The target is the glycine cleavage system H protein from Beijerinckia indica subsp. indica.

Target sequence: MSITRYTKDHEYIRVEGETGTVGITDYAQSQLGDVVFVELPAIGKALTKGGEAAVVESVKAASEIYAPVSGEVVAVNEALAEAPGTVNEDAAGKGWFLQIKLADAKELDGLMDEAGYQDFLKTL

Starting nanobody, numbered sequentially along the chain: QVQLVESGGALVQPGGSLRLSCAASGFTVSLKTISWYRQAPGKEREWVAAIGSSSSYTSYEDSVKGRFTISRDDARNTVYLQMNSLKPEDTAVYYCARAASGPYGFGHYWGQGTQVTVSS

Every structure and every effect on binding here is a computational prediction, not a measurement.

## Step 1: positions 33 and 106

Swapping the binder's T to Y at position 33 and F to Y at position 106 is predicted to diminish binding sharply. In the starting design, T33 rests against target F37 and V55 and hydrogen-bonds to E39, while binder F106 lies against a patch including target Q31 and L32. The variant cannot be placed reliably, so neither swap can be singled out. The start remains the working design.

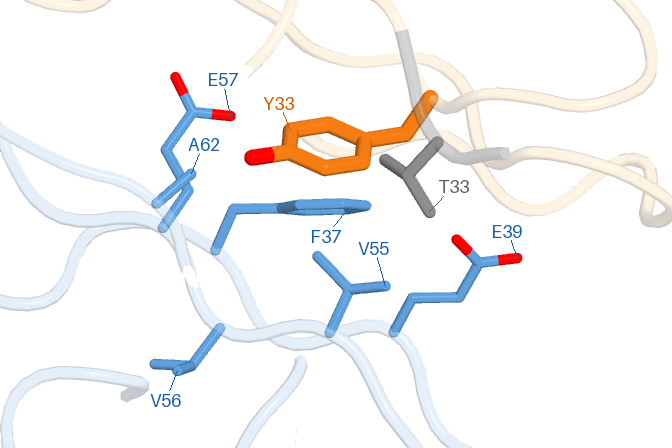
T to Y at position 33 near target F37, E39 and V55, with the old side chain gray, the new one orange and target residues blue. These views use one predicted model apiece and draw its polar contacts as dashes; the description keeps to bonds found in a majority of the models.

## Step 2: positions 57, 103 and 108

Y to R at position 57, P to S at position 103 and H to F at position 108 are together predicted to boost binding. In CDR2, R57 keeps the contact with target F37, reaches A81 and hydrogen-bonds to the V38 backbone. In CDR3, position 103 only grazes the target either way, and F108 stays against target A61 but gives up histidine's hydrogen bond to E57. No swap is isolated, and all three enter the working design.

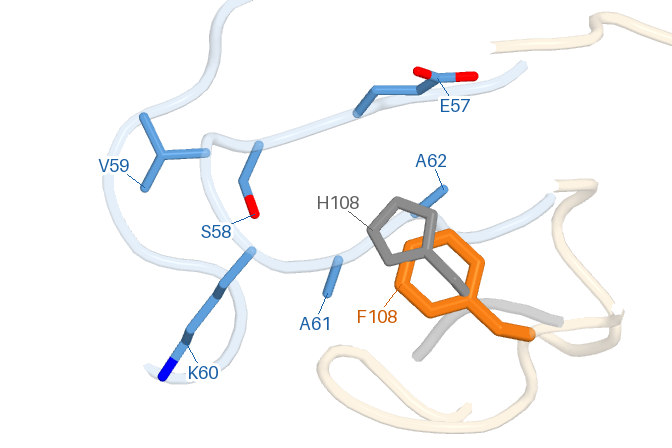
H to F at position 108, beside target E57, A61 and A62.

## Step 3: positions 32 and 57

K to P at position 32, with R to Y at position 57, is predicted to diminish binding. Proline removes CDR1's salt bridges to target E52 and E64. The restored tyrosine leans on target E39, without arginine's contacts to F37, V38 and A81. Either loss could matter, and neither swap is kept.

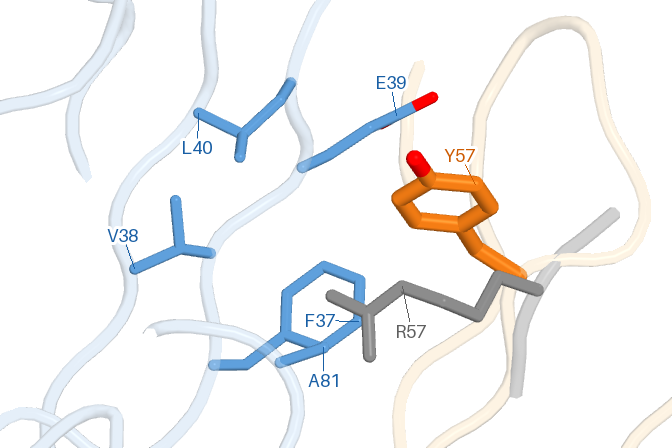
R to Y at position 57, near target F37, V38, E39 and A81.

## Step 4: positions 32, 50 and 102

With K to Y at position 32, A to R at position 50 and G to Q at position 102, predicted binding falls steeply, and the set is dropped. No dependable complex emerges. Tyrosine cannot make K32's salt bridges, and arginine may not fit where binder A50 meets target F37, but both explanations are inferences from the old contacts.

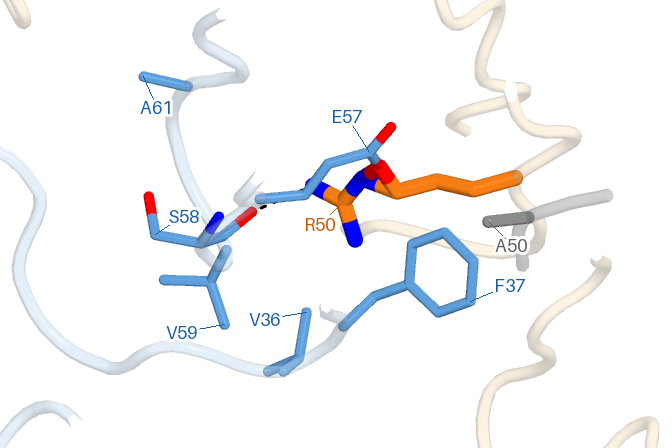
A to R at position 50, with target V36, F37 and E57.

## Step 5: positions 53 and 59

Two CDR2 swaps, S to R at position 53 and S to R at position 59, are predicted to diminish binding. R53 trades serine's hydrogen bonds to target E39 for a salt bridge with E52. R59 stays on target F37 and adds contacts with V36 and P84. The additions apparently fail to repay what is lost, so both serines stay.

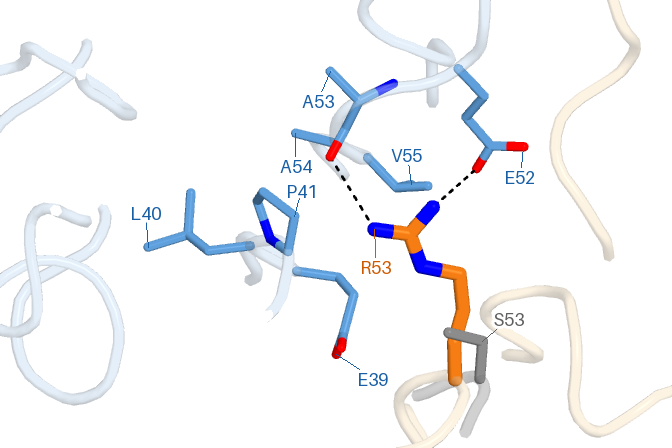
S to R at position 53, near target E39 and E52.

## Step 6: position 54

On its own, S to G at position 54 is predicted to diminish binding, and it is set aside. Neither residue holds a steady contact with the target, yet binder R57 loses its hydrogen bond to the target V38 backbone. Glycine may loosen CDR2 at this point.

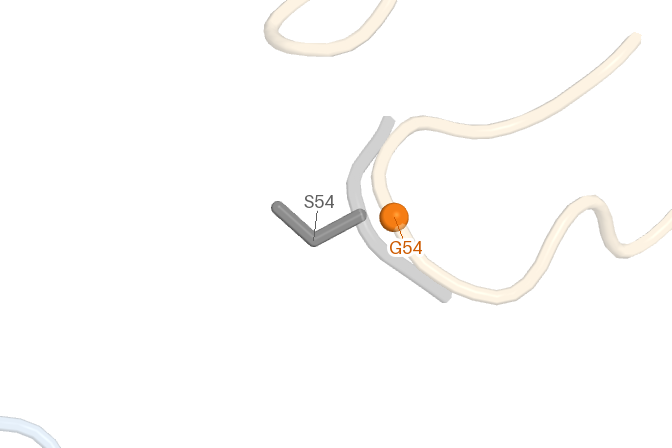
S to G at position 54, with no target residue close enough to draw.

## Step 7: positions 35, 104 and 108

Combining S to H at position 35, Y to R at position 104 and F to V at position 108 is predicted to diminish binding greatly. Beforehand, binder S35 hydrogen-bonds to target E57, Y104 fills a largely hydrophobic patch around target I24, L32 and I65, and F108 touches target A61. The variant has no trustworthy placement to show which change matters, and the working design stands.

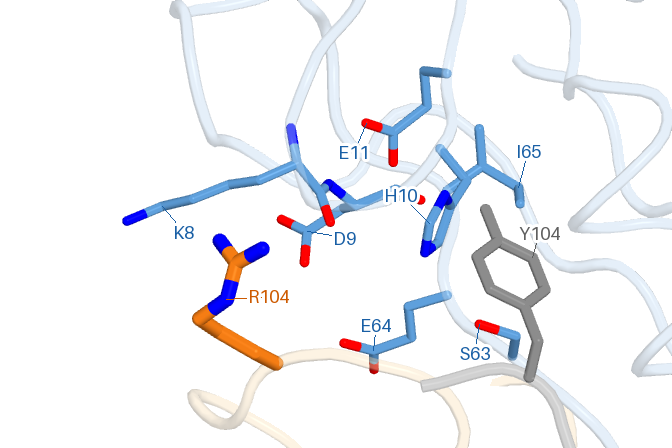
Y to R at position 104, laid onto the earlier design's pose near target D9, H10 and I65.

## Step 8: positions 53, 59 and 100

S to H at position 53, S to E at position 59 and A to V at position 100 bring a large predicted loss of binding and are discarded. H53 keeps the backbone hydrogen bond to target E39 but lacks serine's side-chain bond. E59 still meets target F37, and V100 remains marginal. Bulk at 53 or added negative charge near an acidic surface could be responsible.

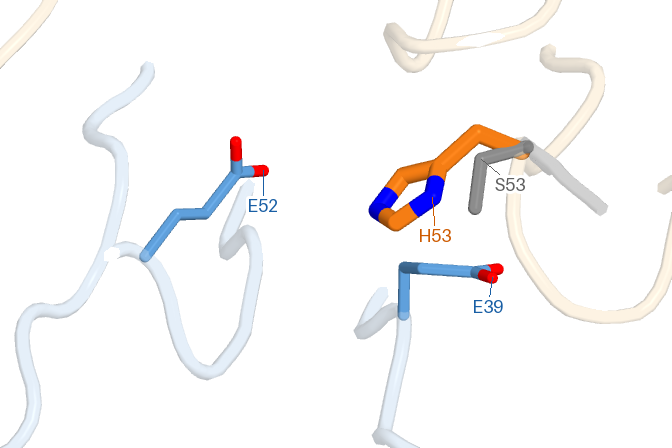
S to H at position 53, beside target E39 and E52.

## Step 9: positions 102 and 104

G to T at position 102 and Y to Q at position 104 leave predicted binding essentially unchanged. Q104 gives up all of tyrosine's extensive contacts, while T102 settles against target Y66 and binder G107 regains a backbone hydrogen bond with target A62. Either the gains compensate, or Y104 contributes less than its contacts suggest. The pair is not carried forward.

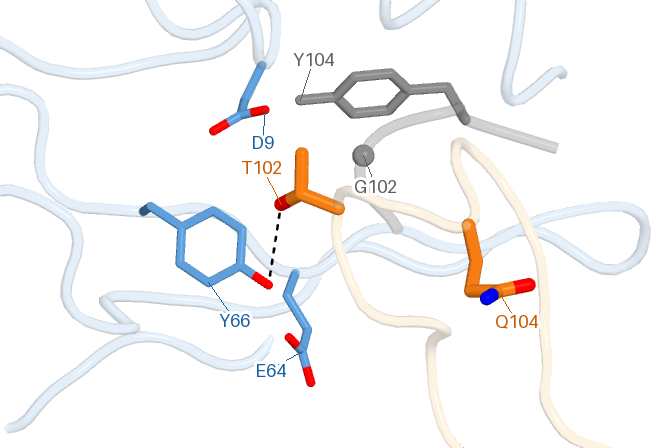
Y to Q at position 104 and G to T at position 102 near target D9, E64 and Y66, with the old binder laid onto the new pose.

## Step 10: positions 33, 59 and 101

Together, T to Y at position 33, S to V at position 59 and S to R at position 101 are predicted to diminish binding severely. Locally each looks reasonable: Y33 adds a hydrogen bond to target E57, V59 stays on target F37, and R101 reaches target Y66. However, binder A50 leaves target F37 and binder R98 loses its salt bridge to target E64, suggesting that the larger side chains displace existing contacts. None is kept.

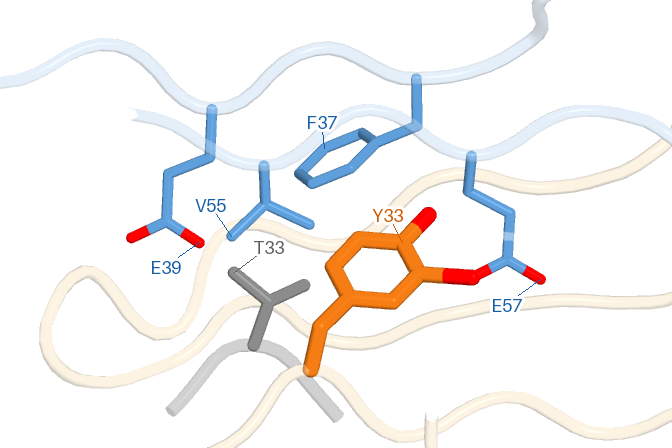
T to Y at position 33, among target F37, E39, V55 and E57.

## Step 11: position 32

The single swap K to N at position 32 is predicted to diminish binding sharply. Lysine pairs with target E52 and E64, whereas the shorter, neutral asparagine merely brushes E64. This points to the salt bridges as a major support of the interface, consistent with steps 3 and 4. K32 stays.

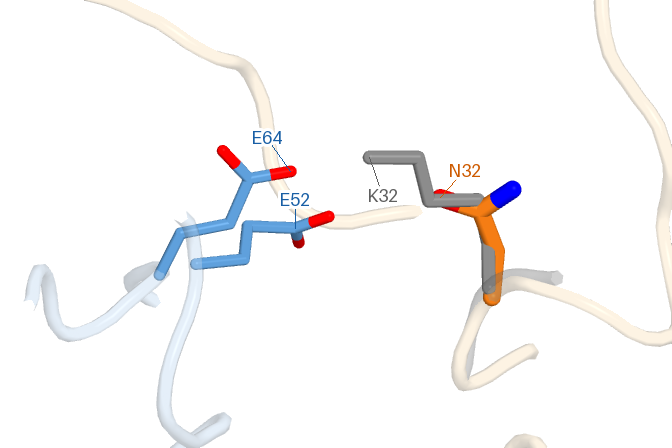
K to N at position 32, with target E52 and E64.

## Step 12: position 50

Changing A to Y at position 50 causes a steep drop in predicted binding. Alanine's methyl group sits against target F37, and with tyrosine there the binder finds no convincing position. There is probably room only for a small side chain, which would also fit the arginine in step 4. Alanine is retained.

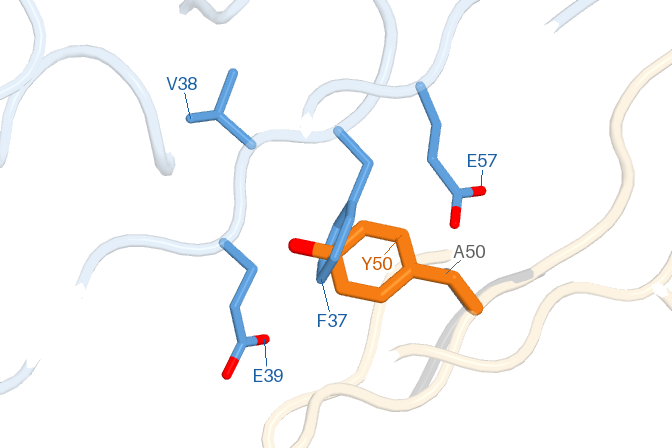
A to Y at position 50, laid onto the earlier design's pose near target F37 and E57.

## Step 13: positions 50, 102 and 108

A to R at position 50, G to F at position 102 and F to Y at position 108 are predicted to diminish binding greatly, and none is adopted. The complex is too uncertain to read. Crowding against target F37 is again plausible, although the new ring at 102 and the hydroxyl near target A61 may contribute.

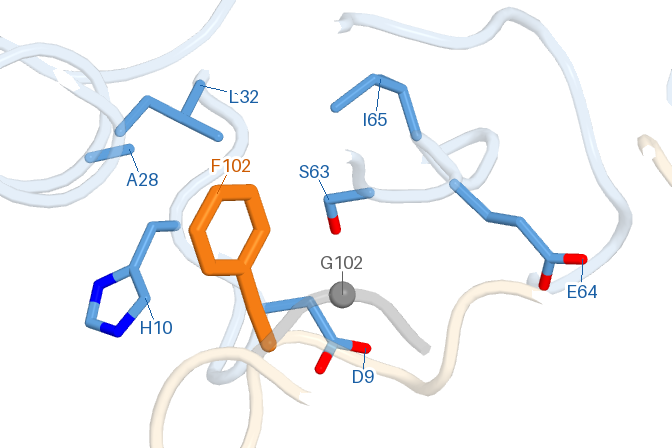
G to F at position 102, near target D9, H10, S63 and E64.

## Step 14: positions 31 and 53

L to E at position 31, paired with S to G at position 53, is predicted to boost binding. Position 31 has no lasting target contact before or after. G53 loses the side-chain hydrogen bond to target E39 but keeps the backbone one, and the backbone of binder S55 now joins in. Glycine may let the loop close around the carboxylate, though its effect cannot be separated from that of E31. Both swaps join the working design.

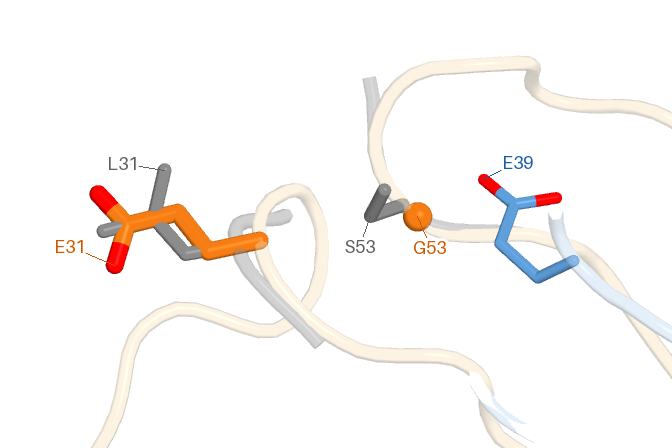
S to G at position 53 and L to E at position 31, with target E39.

## Step 15: positions 54, 100 and 101

After S to E at position 54, A to L at position 100 and S to D at position 101, predicted binding is much diminished. E54 exchanges a backbone hydrogen bond to target E39 for a salt bridge with K45, and L100 hardly engages. D101 puts a negative charge beside target E64, where serine made a hydrogen bond. Repulsion and a weaker hold on E39 are both likely costs, and the swaps are dropped.

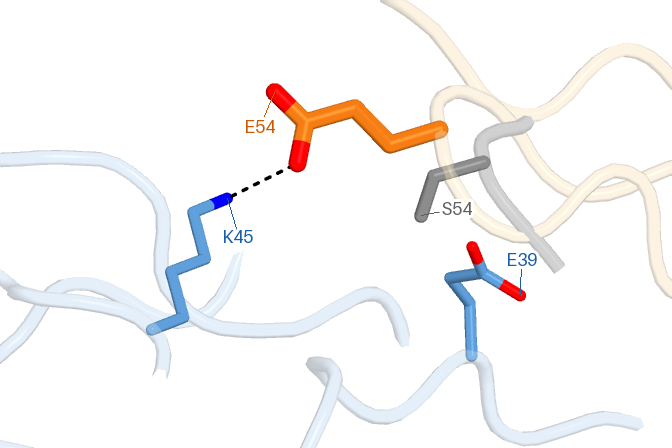
S to E at position 54, near target E39 and K45.

## Step 16: position 108

Made alone, F to V at position 108 is predicted to boost binding, and it enters the working design. Phenylalanine lies across target K60, A61 and A62, while valine touches only A62. The gains appear in the framework: binder Y37 meets target K60, and binder W47 contacts target V59 and forms a backbone hydrogen bond with it. The smaller residue seems to let this target loop approach, so the loss in step 7 probably arises from the other swaps or the different background.

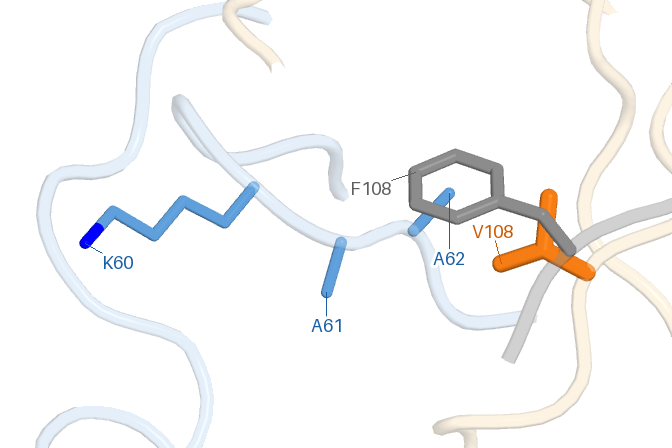
F to V at position 108, beside target K60, A61 and A62.

## Step 17: position 53

G to K at position 53 is predicted to diminish binding sharply, so glycine stays. Lysine keeps the backbone bond to target E39 and adds a salt bridge with E52, but binder S55 loses its hydrogen bonds to E39. As with arginine and histidine here, a large side chain seems to disturb the hold on that glutamate.

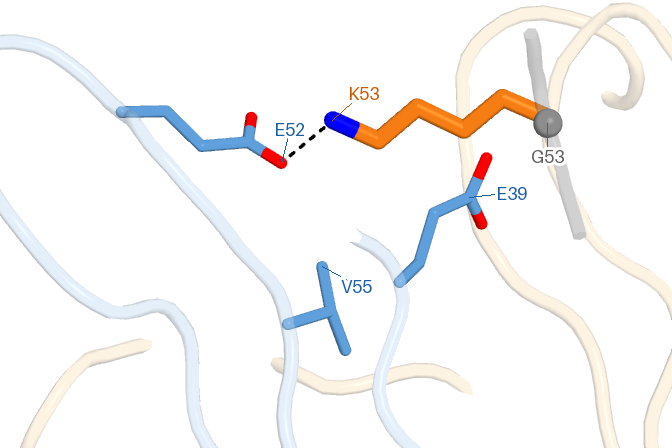
G to K at position 53, with target E39, E52 and V55.

## What this target wants from a binder

The best design is the one from step 16, predicted to bind far better than the start and with a confidently modelled interface. It carries L to E at position 31, S to G at position 53, Y to R at position 57, P to S at position 103 and H to V at position 108.

Final sequence: QVQLVESGGALVQPGGSLRLSCAASGFTVSEKTISWYRQAPGKEREWVAAIGGSSSRTSYEDSVKGRFTISRDDARNTVYLQMNSLKPEDTAVYYCARAASGSYGFGVYWGQGTQVTVSS

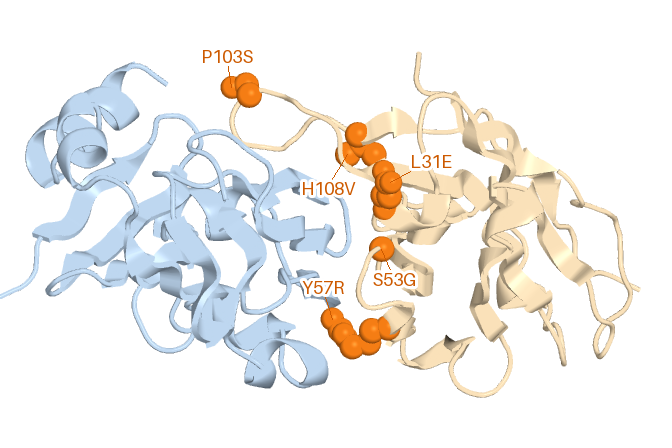
The final complex, with the target pale blue, the binder pale orange and side chains that differ from the start as orange spheres.

The predictions favor a well-placed partner for each of the target's interface glutamates. Binder K32 supplies a long, positive side chain for target E52 and E64, and binder R98 also pairs with E64. Binder S35 and W47 hydrogen-bond to target E57. Target E39 is best served by a compact loop of G53, S54 and S55, which offers backbone and hydroxyl hydrogen bonds.

Around target F37, the predictions favor small binder residues at T33, A50 and S59, with R57 reaching to the target V38 backbone. The evidence for small size is most direct at position 50. Valine is preferred to phenylalanine at 108, with framework Y37 and W47 engaging the target's V59 to A61 loop, while binder F106 covers target Q31 and L32.

The predictions argue against removing the charge at 32, adding bulk at 50 or 53, and using glycine at 54. Tyrosine at 33 and an acid at 101 also look unfavorable, though they appear only alongside other swaps. A new salt bridge is no guarantee of better predicted binding when it comes at the expense of the hydrogen bonds to target E39.